Shaping a nanobody against the Cren protein of Ignisphaera aggregans

The target, Cren protein from Ignisphaera aggregans: MGLKHKKYIYVARADGYYVKIRVLKSRTDEESRYMVIGPKVREPPLNAQVIREDQLPDKIKTELYTV

The starting binder, a nanobody of 121 residues: EVQLVESGGGLVQAGGSLRLSCAASGRTDGLDSMGWFRQAPGKERTFVARIYFPGGHTYYADSVKGRFTISRDNAKNTVYLQMNSLKPEDTAIYYCAAAEPGYRLGRFTYWGQGTQVTVSS

The predicted pose of the binder on its target:
């Protein structure tokens, strides 16, 4: 059973870019809860939820900079 | 109402070191991070380093990791960029920047006027 409604949010990178990620709220393992989507953008959509990268697992933080 | 003033730039030989300072003044109580950017002639301004005041976490561009260190004075409102093993490609105007937590979660809203760093071969 997969998620029927995807949640997309943006992560503010330390360098001032923003990266779209998908949140899989049904996952209990923190490293599998997030999927990095991209691409990096200078401005997220006006109504987008934005979080800082320091709230994310280290694996995900590393992936933010591959896009 | 924050002013940022960079200092410490100059001319240095490749392999040398410089320390940049950025002093923040005005309504600084709301800042939660400061950082450095640089702009080489004919190129876009690019990220160098950032320090978040809560937790003291630091982030670096890949091109400067292991060579540059960002730090914050315990007296607050001043950050430094220690630049070691300088290369000619580090030549640029270096800009200090500062952010408040509530504006797009720490988007840089305050910028200094820049200090020139020139690294000769």
């Amino acid at each position: 059973m997969g998620l029927k409604h995807k949640k997309y949010i943006y992560v503010a990178r330390a360098d001032g870019y923003y990266v779209k990620i998908r949140v899989l709220k049904s996952r209990t393992d923190e490293e599998s809860r997030y999927m990095v989507i991209g691409p990096k953008v200078r401005e997220p959509p006006l109504n987008a939820q934005v979080i800082r990268e320091d709230q994310l697992p280290d694996k995900i933080k590393t992936e933010l900079y591959t896009v | 109402e924050v002013q940022l003033v960079e200092s410490g730039g100059g001319l240095v030989q490749a392999g040398g070191s410089l320390r940049l300072s950025c002093a923040a003044s005005g309504r600084t109580d709301g800042l939660d991070s400061m950082g450095w950017f640089r702009q080489a002639p004919g190129k876009e301004r690019t990220f160098v380093a950032r320090i978040y005041f809560p937790g003291g976490h630091t982030y670096y561009a890949d091109s400067v990791k292991g060579r540059f260190t960002i730090s914050r004075d315990n007296a607050k409102n001043t950050v430094y960029l220690q630049m070691n093993s300088l290369k000619p490609e580090d030549t640029a105007i270096y800009y200090c920047a500062a952010a408040e937590p509530g504006y797009r979660l720490g988007r840089f809203t305050y910028w200094g006027q820049g200090t020139q760093v020139t690294v000769s071969s």

The site on the target takes in strand residues Ala12, Arg13, Gly16, Tyr18, Val50 and Arg52, loop residues Ala14, Asp15, Arg42 to Leu46 and Ala48, and helical residues Glu53, Asp54 and Lys61. Both chains are numbered sequentially, so nanobody positions follow no antibody scheme. Nothing here is measured: every structure and every outcome is a computed prediction.

Each variant is made from the template, meaning the best design so far, and is compared with it. All replacements are in the binder. The starting design is the first template.

The first variant is Arg50→Phe/Leu105→Tyr. For the binder carrying this pair, association with the target is predicted to be strongly disfavored relative to the template. In the template, Arg50 of CDR2 lies against the target's Ala14 and hydrogen bonds to its backbone, while Leu105 of CDR3 rests on the target's Val50 and Ile51. Phenylalanine has no side-chain hydrogen bond donor, and tyrosine is bulkier than leucine. Either could matter, but the variant has no reliable placement on the target from which to judge.

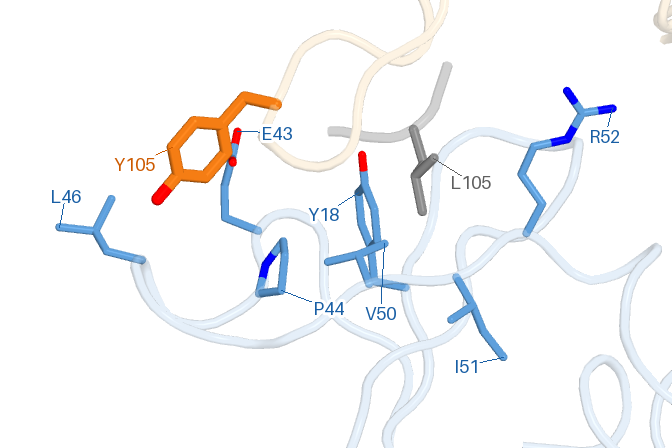
Leu105→Tyr laid onto the template's pose near the target's Val50 and Ile51, with the old side chain gray, the new one orange and target residues blue. Dashes in these pictures mark polar contacts in a single prediction; only those that persist from model to model count as bonds in the text.

Next is Asp32→Thr/Arg107→Trp. As far as binding the target goes, it is predicted to be highly detrimental. Asp32 of CDR1 forms a salt bridge with the target's Arg52, and Arg107 of CDR3 forms one with the target's Glu43. Both replacements put a neutral side chain where opposite charges had met, which may be why the binding mode becomes uncertain.

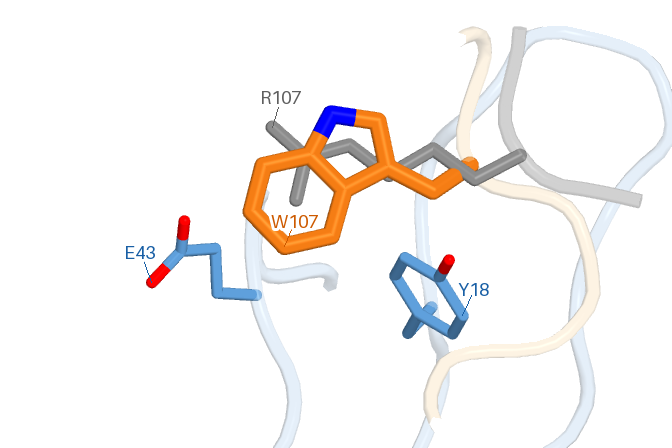
Arg107→Trp with the target's Tyr18 and Glu43.

Now take Arg50→Ser alone. The model says it greatly weakens the interface with the target, leaving no dependable pose. Serine can donate a hydrogen bond, but it is probably too short to reach the backbone of the target's Ala14 or to cover that residue as arginine does. With a single replacement, the loss can be assigned to position 50.

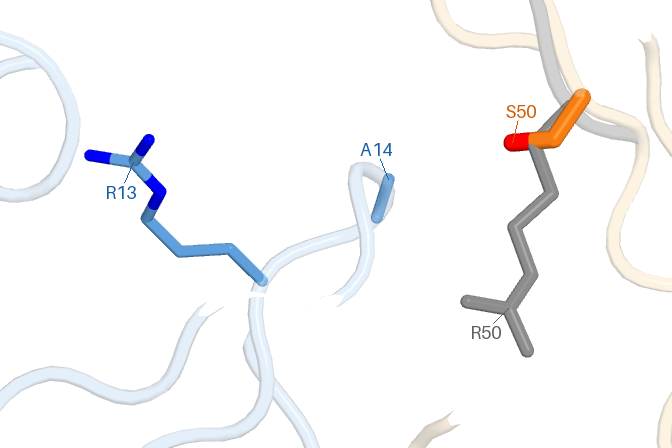
Arg50→Ser laid onto the template's pose beside the target's Arg13 and Ala14.

For the binder carrying Asp32→Ile/Arg50→Trp/Arg104→Leu, predicted association is strongly disfavored. Arg104 of CDR3 hydrogen bonds to the backbone of the target's Pro45 and Leu46, and uses its own backbone to bond to the target's Tyr18. Leucine cannot make the side-chain bonds, and the other replacements disturb the contacts with the target's Arg52 and Ala14. The complex can no longer be modelled with confidence, and the three effects are entangled.

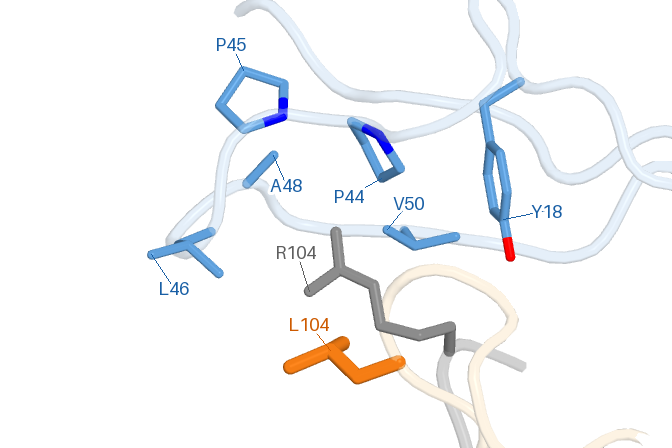
Arg104→Leu laid onto the template's pose near the target's Tyr18, Pro45 and Leu46.

Taken by itself, Asp32→Ile is predicted to be detrimental to binding, though less so than the triple replacement. Isoleucine offers only hydrocarbon to the positive charge of the target's Arg52. The pose is again uncertain, and the lost salt bridge is the natural explanation.

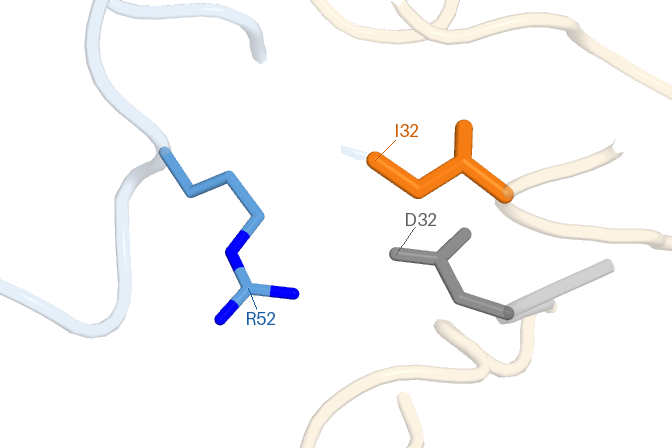
Asp32→Ile with the target's Arg52.

The remaining pair is Arg50→Trp/Arg104→Leu. The model says it severely weakens the interface, with no trustworthy arrangement of the two chains even though Asp32 is present. Both arginines donate hydrogen bonds to the target's backbone, and greasier side chains apparently do not make up for that. We cannot tell how much of the loss belongs to each.

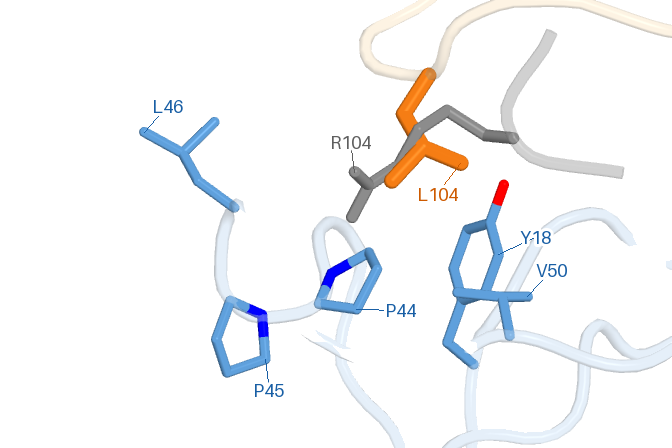
Arg104→Leu laid onto the template's pose by the target's Pro44, Pro45, Leu46 and Val50.

For the binder carrying His57→Asn/Leu105→Pro, predicted association is favored over the template. His57 of CDR2 has no steady contact, and Asn57 only brushes the target's Asp54. Pro105 gives up the leucine's contact with the target's Ile51 but stays against Val50, and its backbone hydrogen bonds to the target's Tyr18. The binder's Arg104 now leans on that valine too. Proline restricts the backbone and may hold CDR3 in a suitable shape, although neither replacement is tested alone. This variant becomes the template.

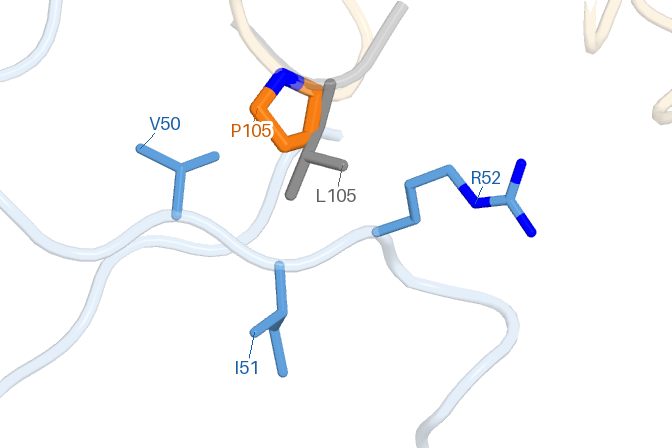
Leu105→Pro with the target's Val50, Ile51 and Arg52.

One residue along, Gly106→Met is predicted to be highly detrimental to binding. Gly106 sits just within reach of the target's Ala12, Tyr18 and Arg52, and with methionine there the nanobody finds no convincing placement. There may be no room for a side chain, or the loop may need a backbone shape that only glycine adopts easily. A residue with faint contacts can still matter a great deal.

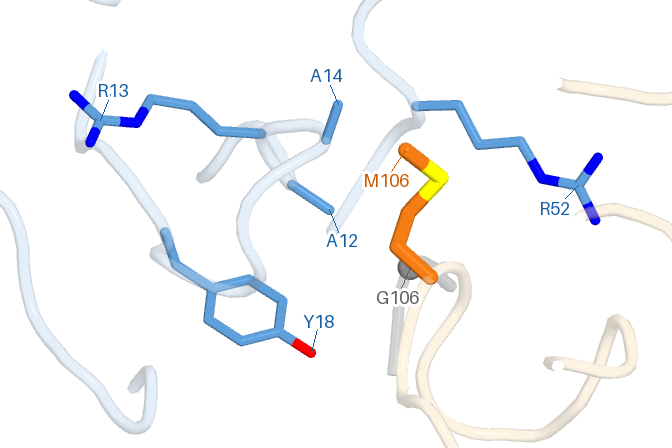
Gly106→Met among the target's Ala12, Ala14, Tyr18 and Arg52.

The model says Asp32→Tyr/Tyr59→Gln/Arg107→Ile greatly weakens the interface. The charges facing the target's Arg52 and Glu43 are removed again. So is the ring of Tyr59 in CDR2, which lies across the target's Ala14 and Glu53. The resulting pose is too uncertain to show which loss counts most.

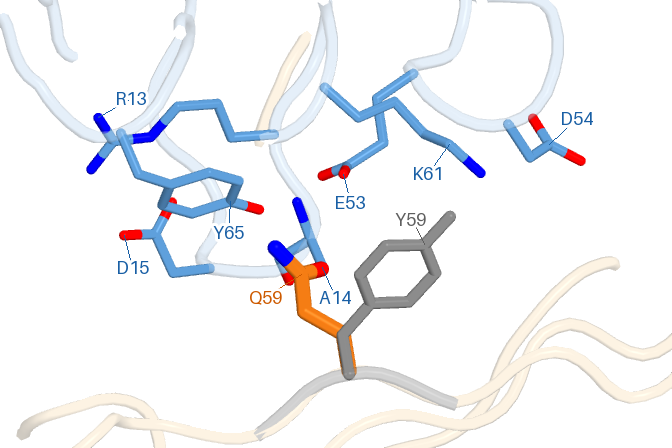
Tyr59→Gln laid onto the template's pose near the target's Ala14 and Glu53.

For the binder carrying Arg50→Tyr/Tyr59→Leu, association is predicted to be strongly disfavored, and no clear binding mode emerges. Both original residues touch the target's Ala14. A rigid tyrosine probably cannot reproduce the arginine's bond to the backbone there, and leucine presents less surface than the ring it replaces.

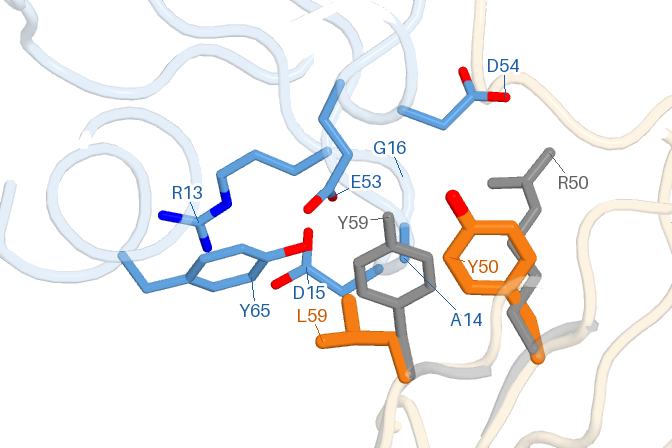
Tyr59→Leu and Arg50→Tyr laid onto the template's pose around the target's Ala14, Asp15 and Glu53.

Arg104→Met/Pro105→Glu/Gly106→Lys rewrites three consecutive CDR3 residues, and for binding it is predicted to be highly detrimental. In this template Arg104 lies along the target's Pro44 and Val50 and hydrogen bonds to the backbone of Leu46. Methionine could supply the packing but not the bond. Glutamate puts a charge where proline meets the target's Val50, and lysine puts a long side chain at the glycine position. Any of these might explain why the pose becomes unreliable.

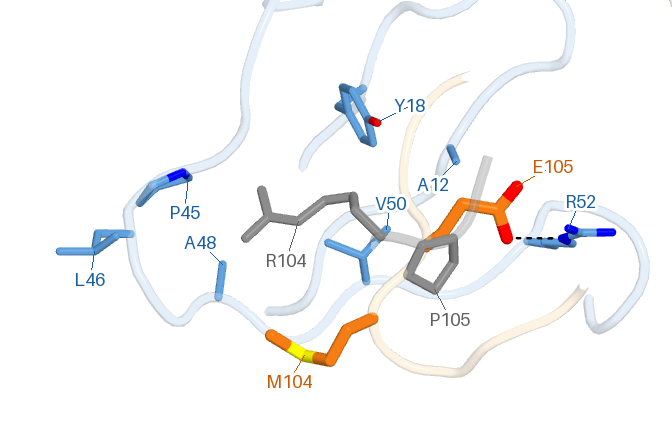
Arg104→Met and Pro105→Glu with the target's Tyr18, Leu46, Val50 and Arg52.

In CDR2, the model says Pro54→Asp strengthens the interface with the target. The proline makes no lasting contact, whereas the aspartate forms a salt bridge with the target's Arg52. It also comes close to the target's own Asp54, but the attraction seems to outweigh that repulsion. Elsewhere in the binder, Arg107 gains a backbone hydrogen bond to the target's Tyr18, and Arg104 loses its contact with the target's Val50. The replacement is carried into the template.

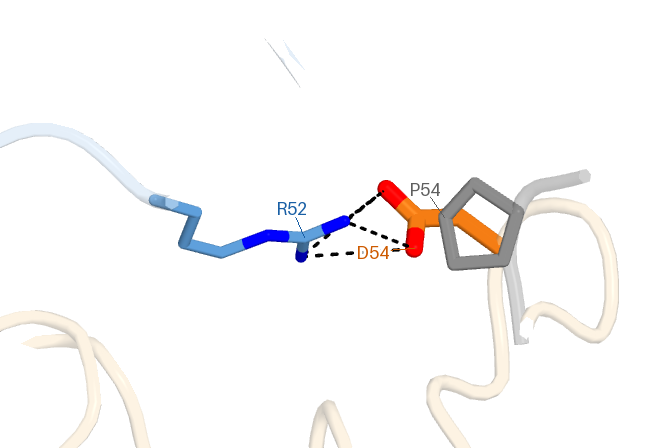
Pro54→Asp with the target's Arg52.

For the binder carrying Arg50→Asn/Arg107→Gly, predicted association is strongly disfavored, with no settled pose. Asparagine is polar but, like serine, likely too short to serve the backbone of the target's Ala14. Glycine could in principle keep the backbone bond to the target's Tyr18, but it cannot pair with Glu43.

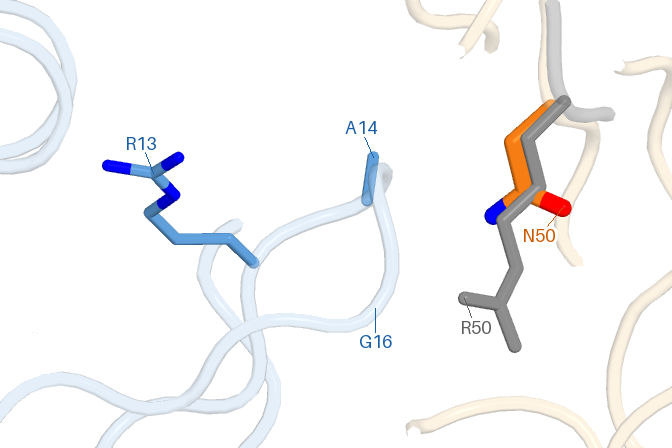
Arg50→Asn with the target's Arg13, Ala14 and Gly16.

As far as binding goes, Asp32→Glu/Gly55→Asn is predicted to be beneficial. Glu32 keeps the negative charge, yet it only grazes the target's Arg52, where aspartate had formed a salt bridge. Asn55 of CDR2 hydrogen bonds to the target's Asp54, where glycine had no steady contact, and the binder's Arg104 settles against the target's Leu46. The new hydrogen bond is a plausible source of the gain, but the replacements are not separated. Both enter the template.

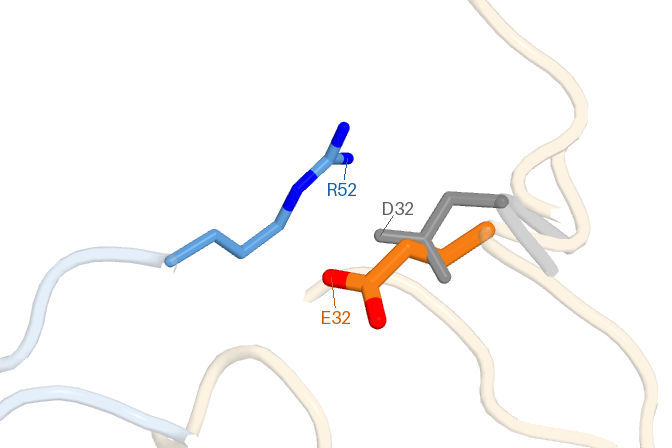
Asp32→Glu with the target's Arg52.

The model says Ala99→Ser/Glu100→Ala/Pro101→Ile strengthens the interface. None of these CDR3 positions holds a steady contact with the target before or after, so direct contacts do not explain the result. Elsewhere, the binder's Glu32 now forms a salt bridge with the target's Arg52, and its Phe108 comes to rest on the target's Gly16. Removing a proline and a charge may let the loop seat differently. All three replacements are carried forward.

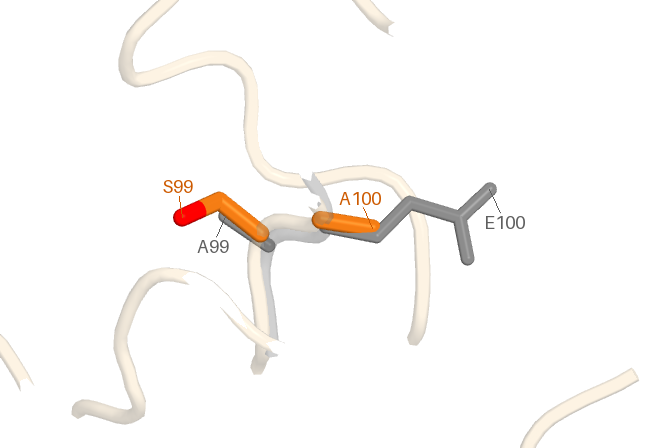
Ala99→Ser and Glu100→Ala, with no target residue close enough to be drawn.

For the binder carrying Asp54→Trp/Arg107→Asn, predicted association is strongly disfavored relative to the template. Trp54 lies against the target's Arg52 and Asp54, which relieves the like-charge approach but forfeits the salt bridge. Asn107 keeps the backbone bond to the target's Tyr18 and loses the pairing with Glu43. The binder's Tyr59 gains a hydrogen bond to the target's Glu53, but its Tyr52 and Asn55 lose their contacts with the target's Arg52 and Asp54, respectively. Added bulk appears to be a poor exchange for matched charges.

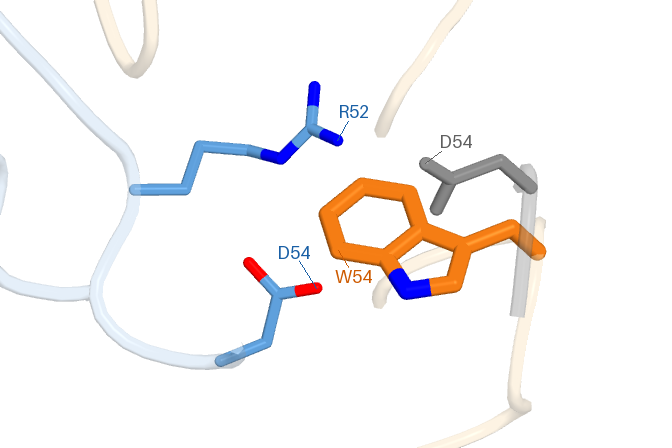
Asp54→Trp with the target's Arg52 and Asp54.

Asn57→Ser/Arg104→Lys is predicted to be detrimental to binding. Ser57 loses the asparagine's light touch on the target's Asp54, and the binder's Asp54 no longer sits close to that like charge. Arg104 hydrogen bonds to the backbone of the target's Pro45 and Ala48, and Lys104 reaches both of these and Leu46 as well. The contacts therefore do not explain the decline. Arginine's flat guanidinium group may fit this loop better, but position 57 could equally be responsible.

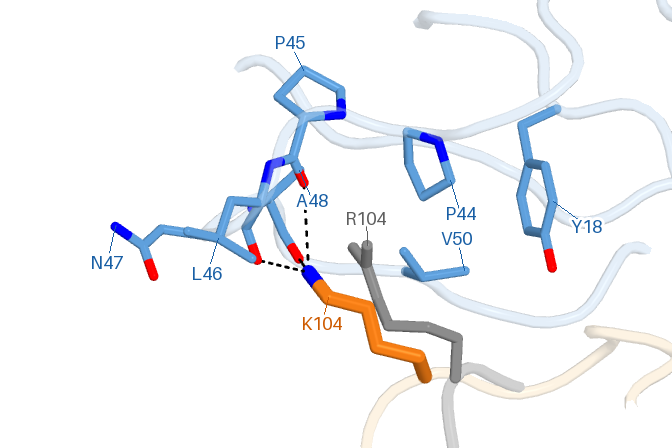
Arg104→Lys with the target's Pro45, Leu46 and Ala48.

In CDR2 again, the model says Tyr52→Asp greatly weakens the interface. The tyrosine ring lies against the target's Arg52. The aspartate forms a salt bridge with that arginine instead, while the binder's Glu32 loses its own. With Glu32 and Asp54 of the binder already serving this residue, another carboxylate probably competes with them, and the ring's packing is lost as well.

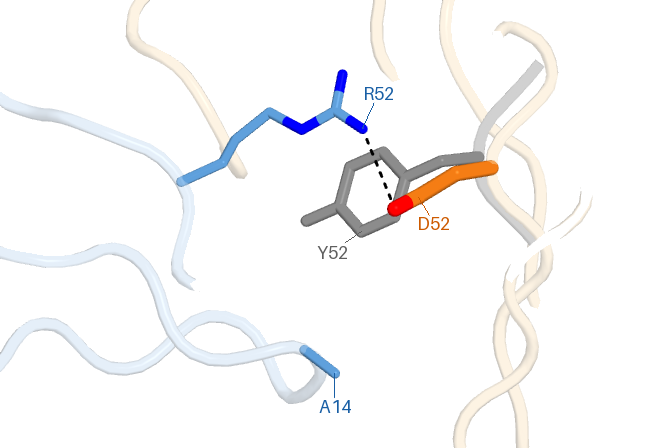
Tyr52→Asp with the target's Ala14 and Arg52.

The best design overall is thus the template carrying Asp32→Glu/Pro54→Asp/Gly55→Asn/His57→Asn/Ala99→Ser/Glu100→Ala/Pro101→Ile/Leu105→Pro. It is predicted to bind far better than the starting design, and its interface is modelled with confidence. Two unchanged framework residues also take part: Glu44 forms a salt bridge with the target's Arg42, and Phe47 covers the target's Ala14 and Asp15.

The final design: EVQLVESGGGLVQAGGSLRLSCAASGRTDGLESMGWFRQAPGKERTFVARIYFDNGNTYYADSVKGRFTISRDNAKNTVYLQMNSLKPEDTAIYYCAASAIGYRPGRFTYWGQGTQVTVSS

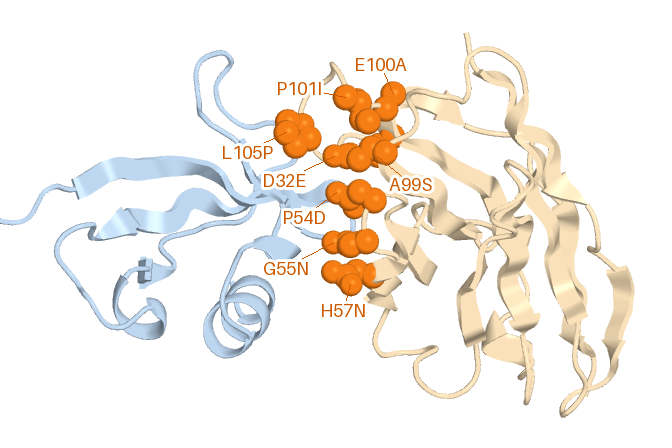
The whole final complex, with the target pale blue, the binder pale orange and the side chains that differ from the start as orange spheres.

What does this target want from a binder? Around its Arg52, the predictions favor acidic side chains at binder positions 32 and 54 with an aromatic ring at 52, and an asparagine at 55 can bond to the target's Asp54. At its Ala14, they favor the long hydrogen bond donor Arg50, accompanied by the rings of Phe47 and Tyr59. In CDR3, they favor Arg104 toward the target's backbone at Pro45 and Ala48, a compact Pro105 against its Val50, glycine at 106, and Arg107 opposite its Glu43, with the loop's backbone bonding to its Tyr18.

The clearest things to avoid, each seen in a single replacement, are shortening Arg50 to serine, making position 32 hydrophobic, putting a large side chain at 106, and trading the ring at 52 for another acid. The case for keeping Tyr59, Arg104 and Arg107 rests on combined replacements and is less certain. Broadly, the predictions favor preserving the charged anchors while adjusting nearby loop positions that have little contact of their own, provided Gly106 is left alone.